The surface this antibody Fv covered was mostly helical, with a neighbouring patch of strand and loop. It belonged to FlgB, a flagellar basal body rod protein from Clostridia. Every structure and outcome here was computed, and none was tested experimentally.

The target sequence was: MINGLYDNIDLLKKGLDASWLRNKVIANNIANVDTPGFKASSVEFESEFKRALESGMEGSRGGDSLDNVTPKIVRNPGASFREDGNNVDIDHENVELAKNSILYNELVVQVSGEFKRLGSAIKG

The starting binder was: VH: EVKLVESGGGLVAPGGSLKLSCAASGFTFEYIFMSWVRQTPEKRLEWVAYIIDEGSPTYYPDTVKGRFTISRDNAKNTLYLQMSSLKSEDTAIYYCIREEPGDSYWGQGTTLTVSS VL: DVLMTQTPLSLPVSLGDQASISCRSSQTLNYSSGFNLFEWYLQKPGQSPKLLIYRVSLLASGVPDRFSGSGSGTDFTLKISRVEAEDLGVYYCFQSTQPPYTFGGGTKLEIK

The predicted pose of the binder on its target:
């Protein structure tokens, strides 16, 4: 049971790292809303994170699944209706920031819960 | 072990140019938020630039905008800072930084002195 | 740009004292969701700065629990419950909520 607890903590840490990176990327998009020619980027990780959680819950490939959770930075080269070529949609970026912040806070709570369970198991 | 080693500092006349390098090891360079921060002789810390990925635009503070360019080569695990039109106020120790949640890794710094 | 103002500029202490350092930002650093990228760094003599506290109140790896951080909005505080010799140096607050990212001017913690 302790080994499975450490695997969960590692997966949650990877989620926190990816969510932190996404926050920084979204903040960069927002800061460049007035930068001519700027193309927004995003961070994708949820589908790989979900697969790793499902594998870990089944108990069959937790270690390999954890190693495969890697965020990807994706630049959107899409056209813009703006004359300056900037494709930042500030309302969209703010929504994504709020969604990412909710996910991050949930992961922090889950990490705290796992450490409390580990402490109880050690004291036992 | 995460290791960051800056190089390329030196003495440069006003108006001159210099390129700093930061060799990174001990981690996967891709998908890593990297920055340059400088410390003035007065001990003030000033964020200079960050870069998220190769080719990703960054936001520069007005004090260096148009004069400094950050770049990275993920294949060589190297971060760069190209500096031009150097001024006396650019005199500082320049640190290469990798950030992640709960950790921040700084190199030892490389010193730029801009003086006649 | 967000201006970060630290007080005091110098804080002389005796070993074992409590210490409190303040940082005030010129703008609110919380996103509407409460997410805040406010940090504290310590630079010991002859060393590079090292992260102490991230997201206002979370201890960085290896940081002893005599350090604590608090705050919201524009006012942030770092506390040290019992100062030890290894805590001496210059403390900096830092925000990366809104580019350009900015540091406070520093607070020197030194022995009386």

Numbering runs sequentially along each chain. Binder residues are labelled heavy-chain or light-chain; all others are the target's.

We began with heavy-chain Glu100 to Ile and light-chain Tyr101 to Phe. The glutamate sat near the like-charged Asp17, and the tyrosine grazed Lys24. Predicted binding was greatly reduced. No reliable pose emerged, so neither edit could be singled out.

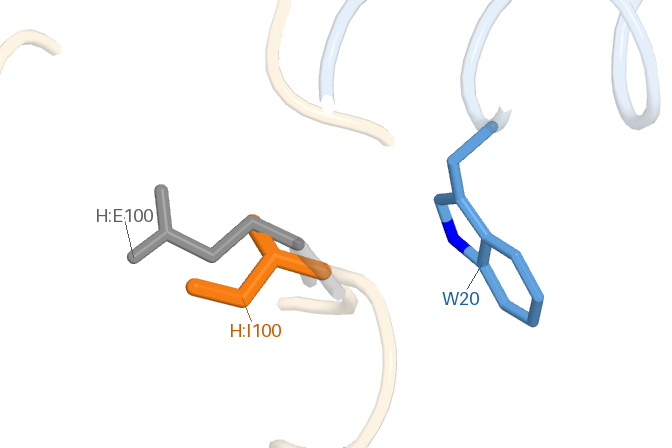
Heavy-chain Glu100 to Ile near Trp20, with the old side chain gray, the new one orange and target residues blue. Dashes in these pictures mark polar contacts in a single prediction; the description keeps to bonds found in a majority of the models.

Again from the start came light-chain Leu37 to Phe and Ser96 to Asp. The leucine brushed Asn23 and Lys24, and the serine hydrogen-bonded to Lys24. Predicted binding improved, making this the current lead. The phenylalanine packed against Asn23 and Tyr104, while the aspartate made a salt bridge and a backbone hydrogen bond with Lys24, whose bridge to heavy-chain Glu99 disappeared. Fuller packing, better charge pairing or both may have helped.

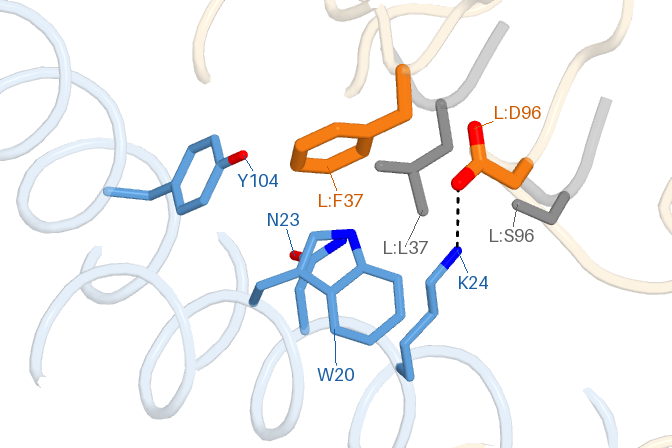
Light-chain Leu37 to Phe and Ser96 to Asp, with Trp20, Asn23, Lys24 and Tyr104.

Next were heavy-chain Pro57 to Val and light-chain Ser33 to Gly. The proline lightly touched Asn28 and Ser41, as the serine did Ser101. By the model, this variant was far less likely to bind. Its placement was too uncertain to explain why.

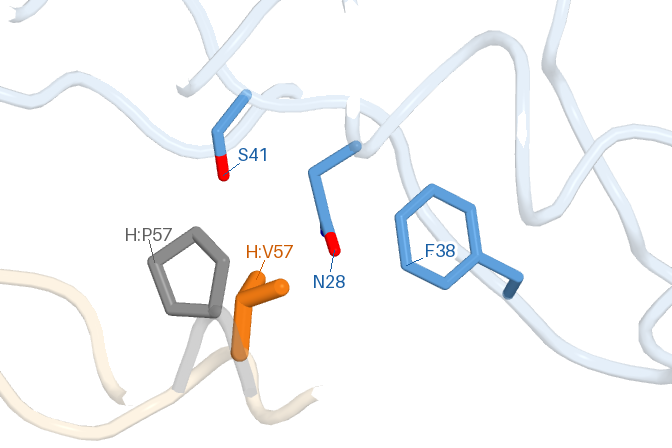
Heavy-chain Pro57 to Val, with Asn28, Phe38 and Ser41.

Heavy-chain Pro57 to Val was then paired with heavy-chain Glu100 to Thr, where the glutamate skimmed Trp20. The result was a much poorer predicted binder, again without a trustworthy pose to interpret.

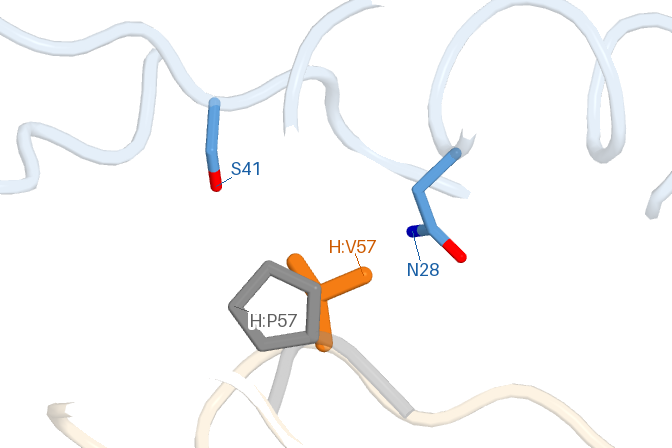
Heavy-chain Pro57 to Val beside Asn28 and Ser41.

Then came heavy-chain Thr58 to Ile and Pro101 to Asn. The threonine grazed Asn28 and Asn32; the proline lay against Leu16, Asp17 and Trp20. This was a better predicted binder and became the current lead. The isoleucine only brushed Asn28, but the asparagine kept the proline's partners and hydrogen-bonded to Tyr104. That polar reach may have helped, though neither edit was tested alone.

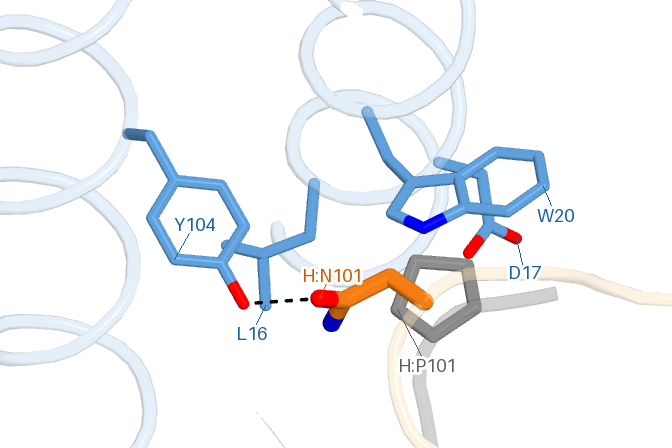
Heavy-chain Pro101 to Asn among Leu16, Asp17, Trp20 and Tyr104.

Another variant combined heavy-chain Asn101 to Pro, reversing that edit, with light-chain Phe35 to Leu, whose ring rested on Ser101, Tyr104 and Asn105. Predicted binding was essentially unchanged, and the current lead stayed. The leucine packed on Asn23, Ser101 and Tyr104. The proline lost the bond to Tyr104, but hydrogen bonds to Arg75 and Ser101 appeared elsewhere, perhaps compensating.

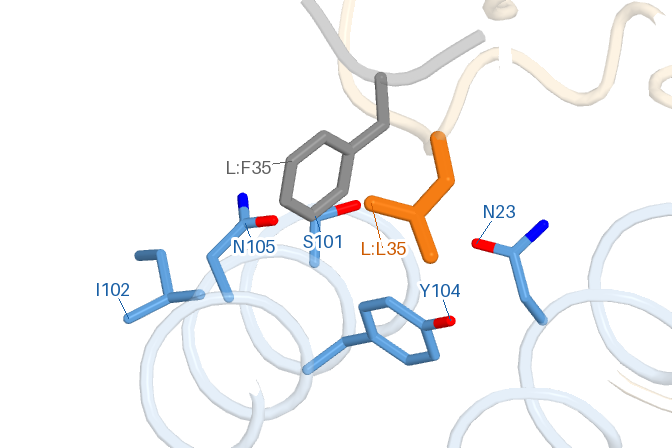
Light-chain Phe35 to Leu, with Asn23, Ser101, Tyr104 and Asn105.

We turn to light-chain Tyr31 to Phe and Asp96 to Gln. The tyrosine packed on Ile30 and Leu97, and the aspartate paired with Lys24. Predicted binding was sharply reduced. The phenylalanine kept only Leu97, and the neutral glutamine hydrogen-bonded to Lys24 without a salt bridge. Losing the charge, the hydroxyl or both could have been costly.

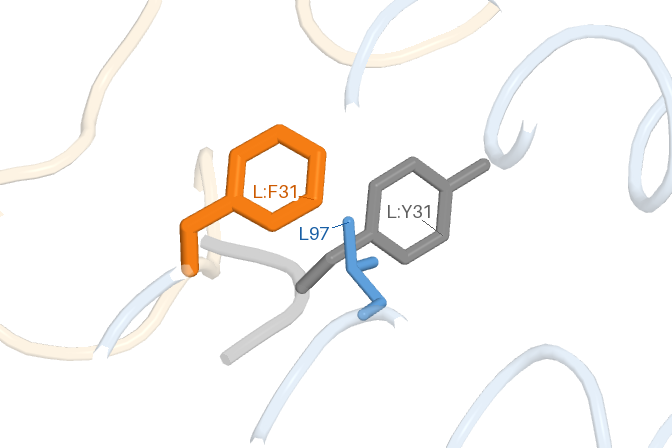
Light-chain Tyr31 to Phe beside Leu97.

Heavy-chain Pro57 to Val and Glu100 to Thr returned, now on the current lead. Here the proline packed on Val25 and Asn28, and the glutamate sat near Asp17. The model judged this variant more likely to bind, and both edits were carried forward. The valine kept Asn28, the threonine grazed Asp17 and Trp20, and heavy-chain Asn101 gained a backbone hydrogen bond to Asp17. Relief of charge repulsion plausibly helped, but only in context: the same pair had fared badly before heavy-chain Ile58 and Asn101 arrived beside it.

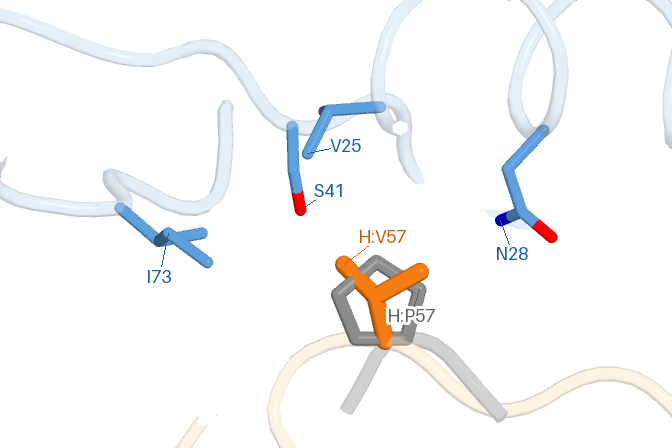
Heavy-chain Pro57 to Val, with Val25, Asn28, Ser41 and Ile73.

The next edits were heavy-chain Tyr50 to Gln and light-chain Asp96 to Gly. The tyrosine packed against Asn28 and hydrogen-bonded to it; the aspartate held Lys24. This made a far poorer predicted binder. The glutamine merely brushed Lys24, and the glycine had no lasting contact. Heavy-chain Glu99 regained its bridge to Lys24, apparently too little to replace the lost polar anchors.

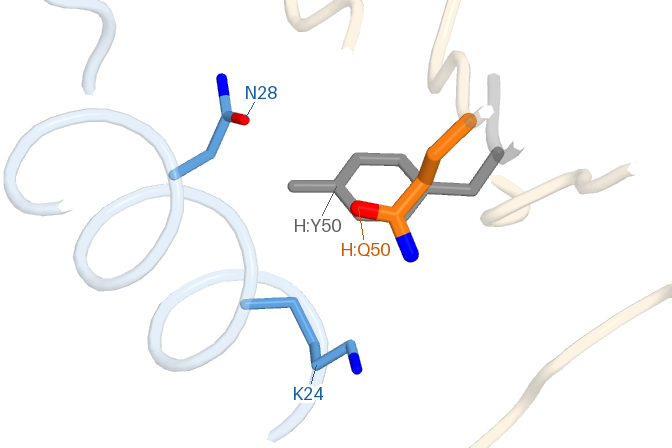
Heavy-chain Tyr50 to Gln, with Lys24 and Asn28.

Now consider heavy-chain Ser56 to Leu and light-chain Phe35 to Tyr. The serine touched Ile73 and made a backbone hydrogen bond with Arg75, while the phenylalanine covered Asn23 and Ser101. Predicted binding held about level, so neither edit was kept. Existing contacts survived at both positions, the leucine adding packing on Arg75 and the tyrosine on Tyr104. Both sites seemed to have room to spare.

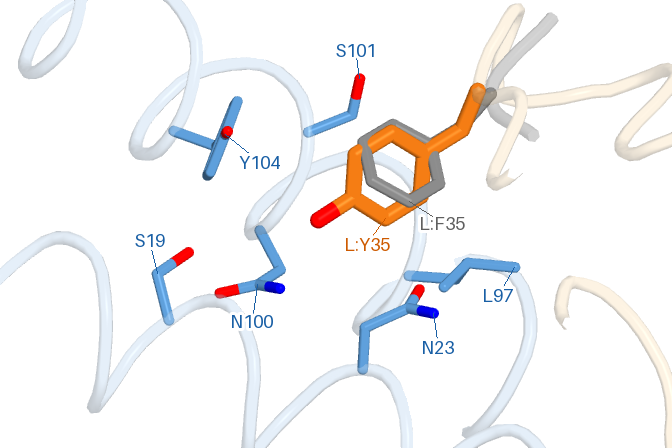
Light-chain Phe35 to Tyr, with Asn23, Leu97, Ser101 and Tyr104.

Heavy-chain Tyr59 to Gln came with light-chain Tyr54 to Asn, a framework edit. The former ring packed on Ala31, and the latter grazed Tyr104. By the model, the variant was less likely to bind. The glutamine only skimmed Asn28 and Asn32, the asparagine lost steady contact, and heavy-chain Tyr50 stopped packing on Asn28. Smaller polar side chains probably covered these helices less well.

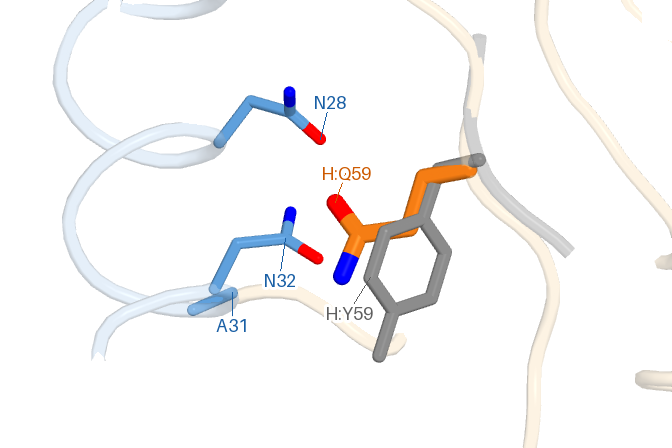
Heavy-chain Tyr59 to Gln, with Asn28, Ala31 and Asn32.

Then there were heavy-chain Tyr31 to Lys and Asp53 to Thr. The tyrosine lay against Asp17 and Pro71, the aspartate against Ile73. Predicted binding was heavily reduced. The threonine kept Ile73, but the lysine packed only on Thr70, and heavy-chain Asn101 lost its bond to Asp17. A flexible chain may have been a weak substitute for a ring spanning helix and loop, though the edits were not separated.

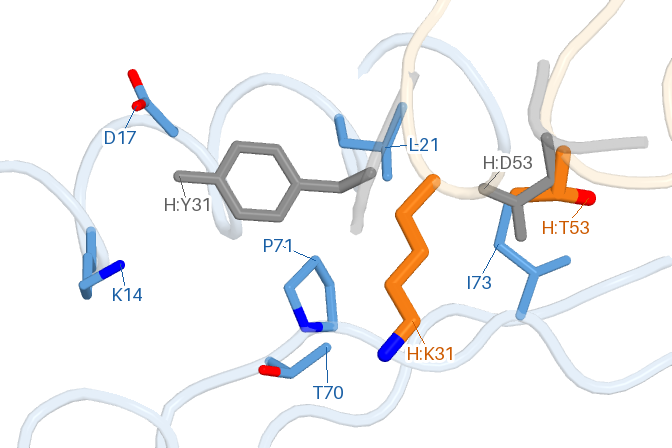
Heavy-chain Tyr31 to Lys and Asp53 to Thr, with Asp17, Thr70, Pro71 and Ile73.

Light-chain Tyr31 to Phe reappeared with light-chain Tyr101 to Leu. The first tyrosine rested on Ile30 and Leu97; the second just reached Lys24. The model found this variant much less likely to bind and offered no dependable pose. Each tyrosine had now been replaced in two badly faring variants, suggesting a role without proving one.

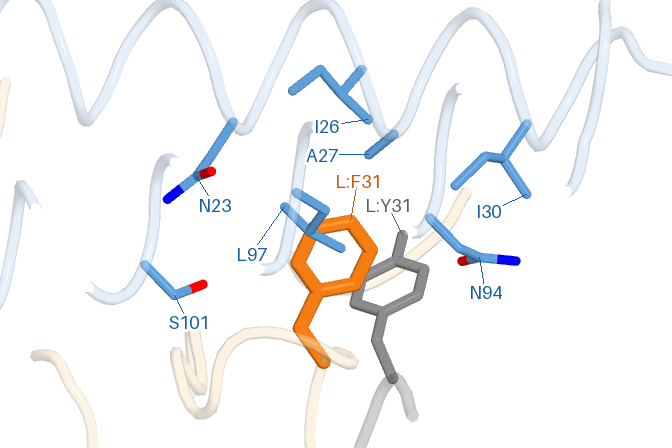
Light-chain Tyr31 to Phe, with Ala27, Ile30, Asn94 and Leu97.

Light-chain Ser33 to His was paired with light-chain Leu58 to Ile. The serine packed on Ala98, and the leucine brushed Tyr104. Predicted binding was about the same, leaving the current lead in place. The histidine kept Ala98 and added a backbone hydrogen bond to Ser101, while the isoleucine lost steady contact. These small changes may have been unimportant, or may have cancelled.

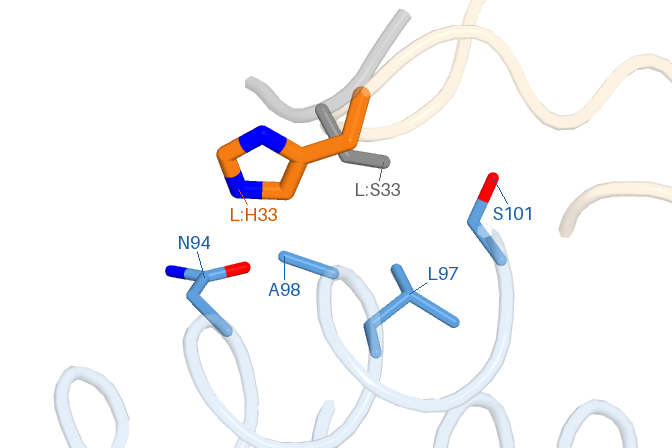
Light-chain Ser33 to His, with Asn94, Leu97, Ala98 and Ser101.

The best design therefore carried heavy-chain Val57, Ile58, Thr100 and Asn101 with light-chain Phe37 and Asp96. It was a far better predicted binder than the start, with moderate confidence in its modelled interface.

Its sequence was: VH: EVKLVESGGGLVAPGGSLKLSCAASGFTFEYIFMSWVRQTPEKRLEWVAYIIDEGSVIYYPDTVKGRFTISRDNAKNTLYLQMSSLKSEDTAIYYCIRETNGDSYWGQGTTLTVSS VL: DVLMTQTPLSLPVSLGDQASISCRSSQTLNYSSGFNFFEWYLQKPGQSPKLLIYRVSLLASGVPDRFSGSGSGTDFTLKISRVEAEDLGVYYCFQDTQPPYTFGGGTKLEIK

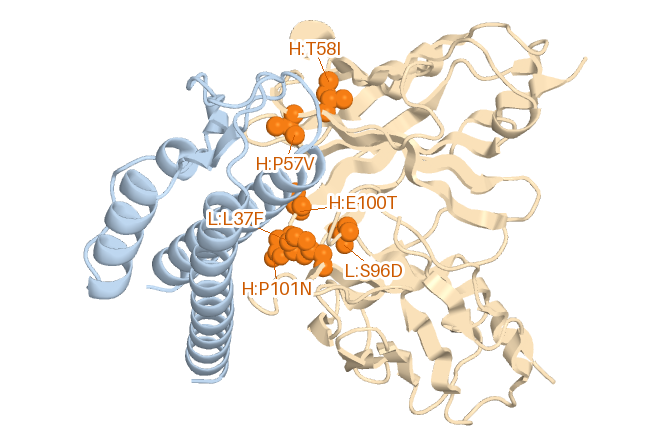
The final complex, target pale blue and binder pale orange, with side chains that differ from the start as orange spheres.

So what did this target want? With the caution that edits always came in pairs, the predictions favored an acid at light-chain 96 facing Lys24, and an aromatic ring at light-chain 37 against Trp20, Asn23 and Lys24. They favored keeping tyrosines at heavy-chain 50 on Asn28, heavy-chain 59 on Ala31, heavy-chain 31 between Asp17 and Pro71, and light-chain 31 on Ile30 and Leu97.

Near Asp17, they favored neutral, polar heavy-chain Thr100 and Asn101, together with heavy-chain Val57 and Ile58 by Asn28. Light-chain 33 and 35 and heavy-chain 56 tolerated some variety. The predictions argued against removing the acid facing Lys24, replacing those tyrosines or light-chain Tyr101, and assuming that an edit would behave the same once its neighbours had changed.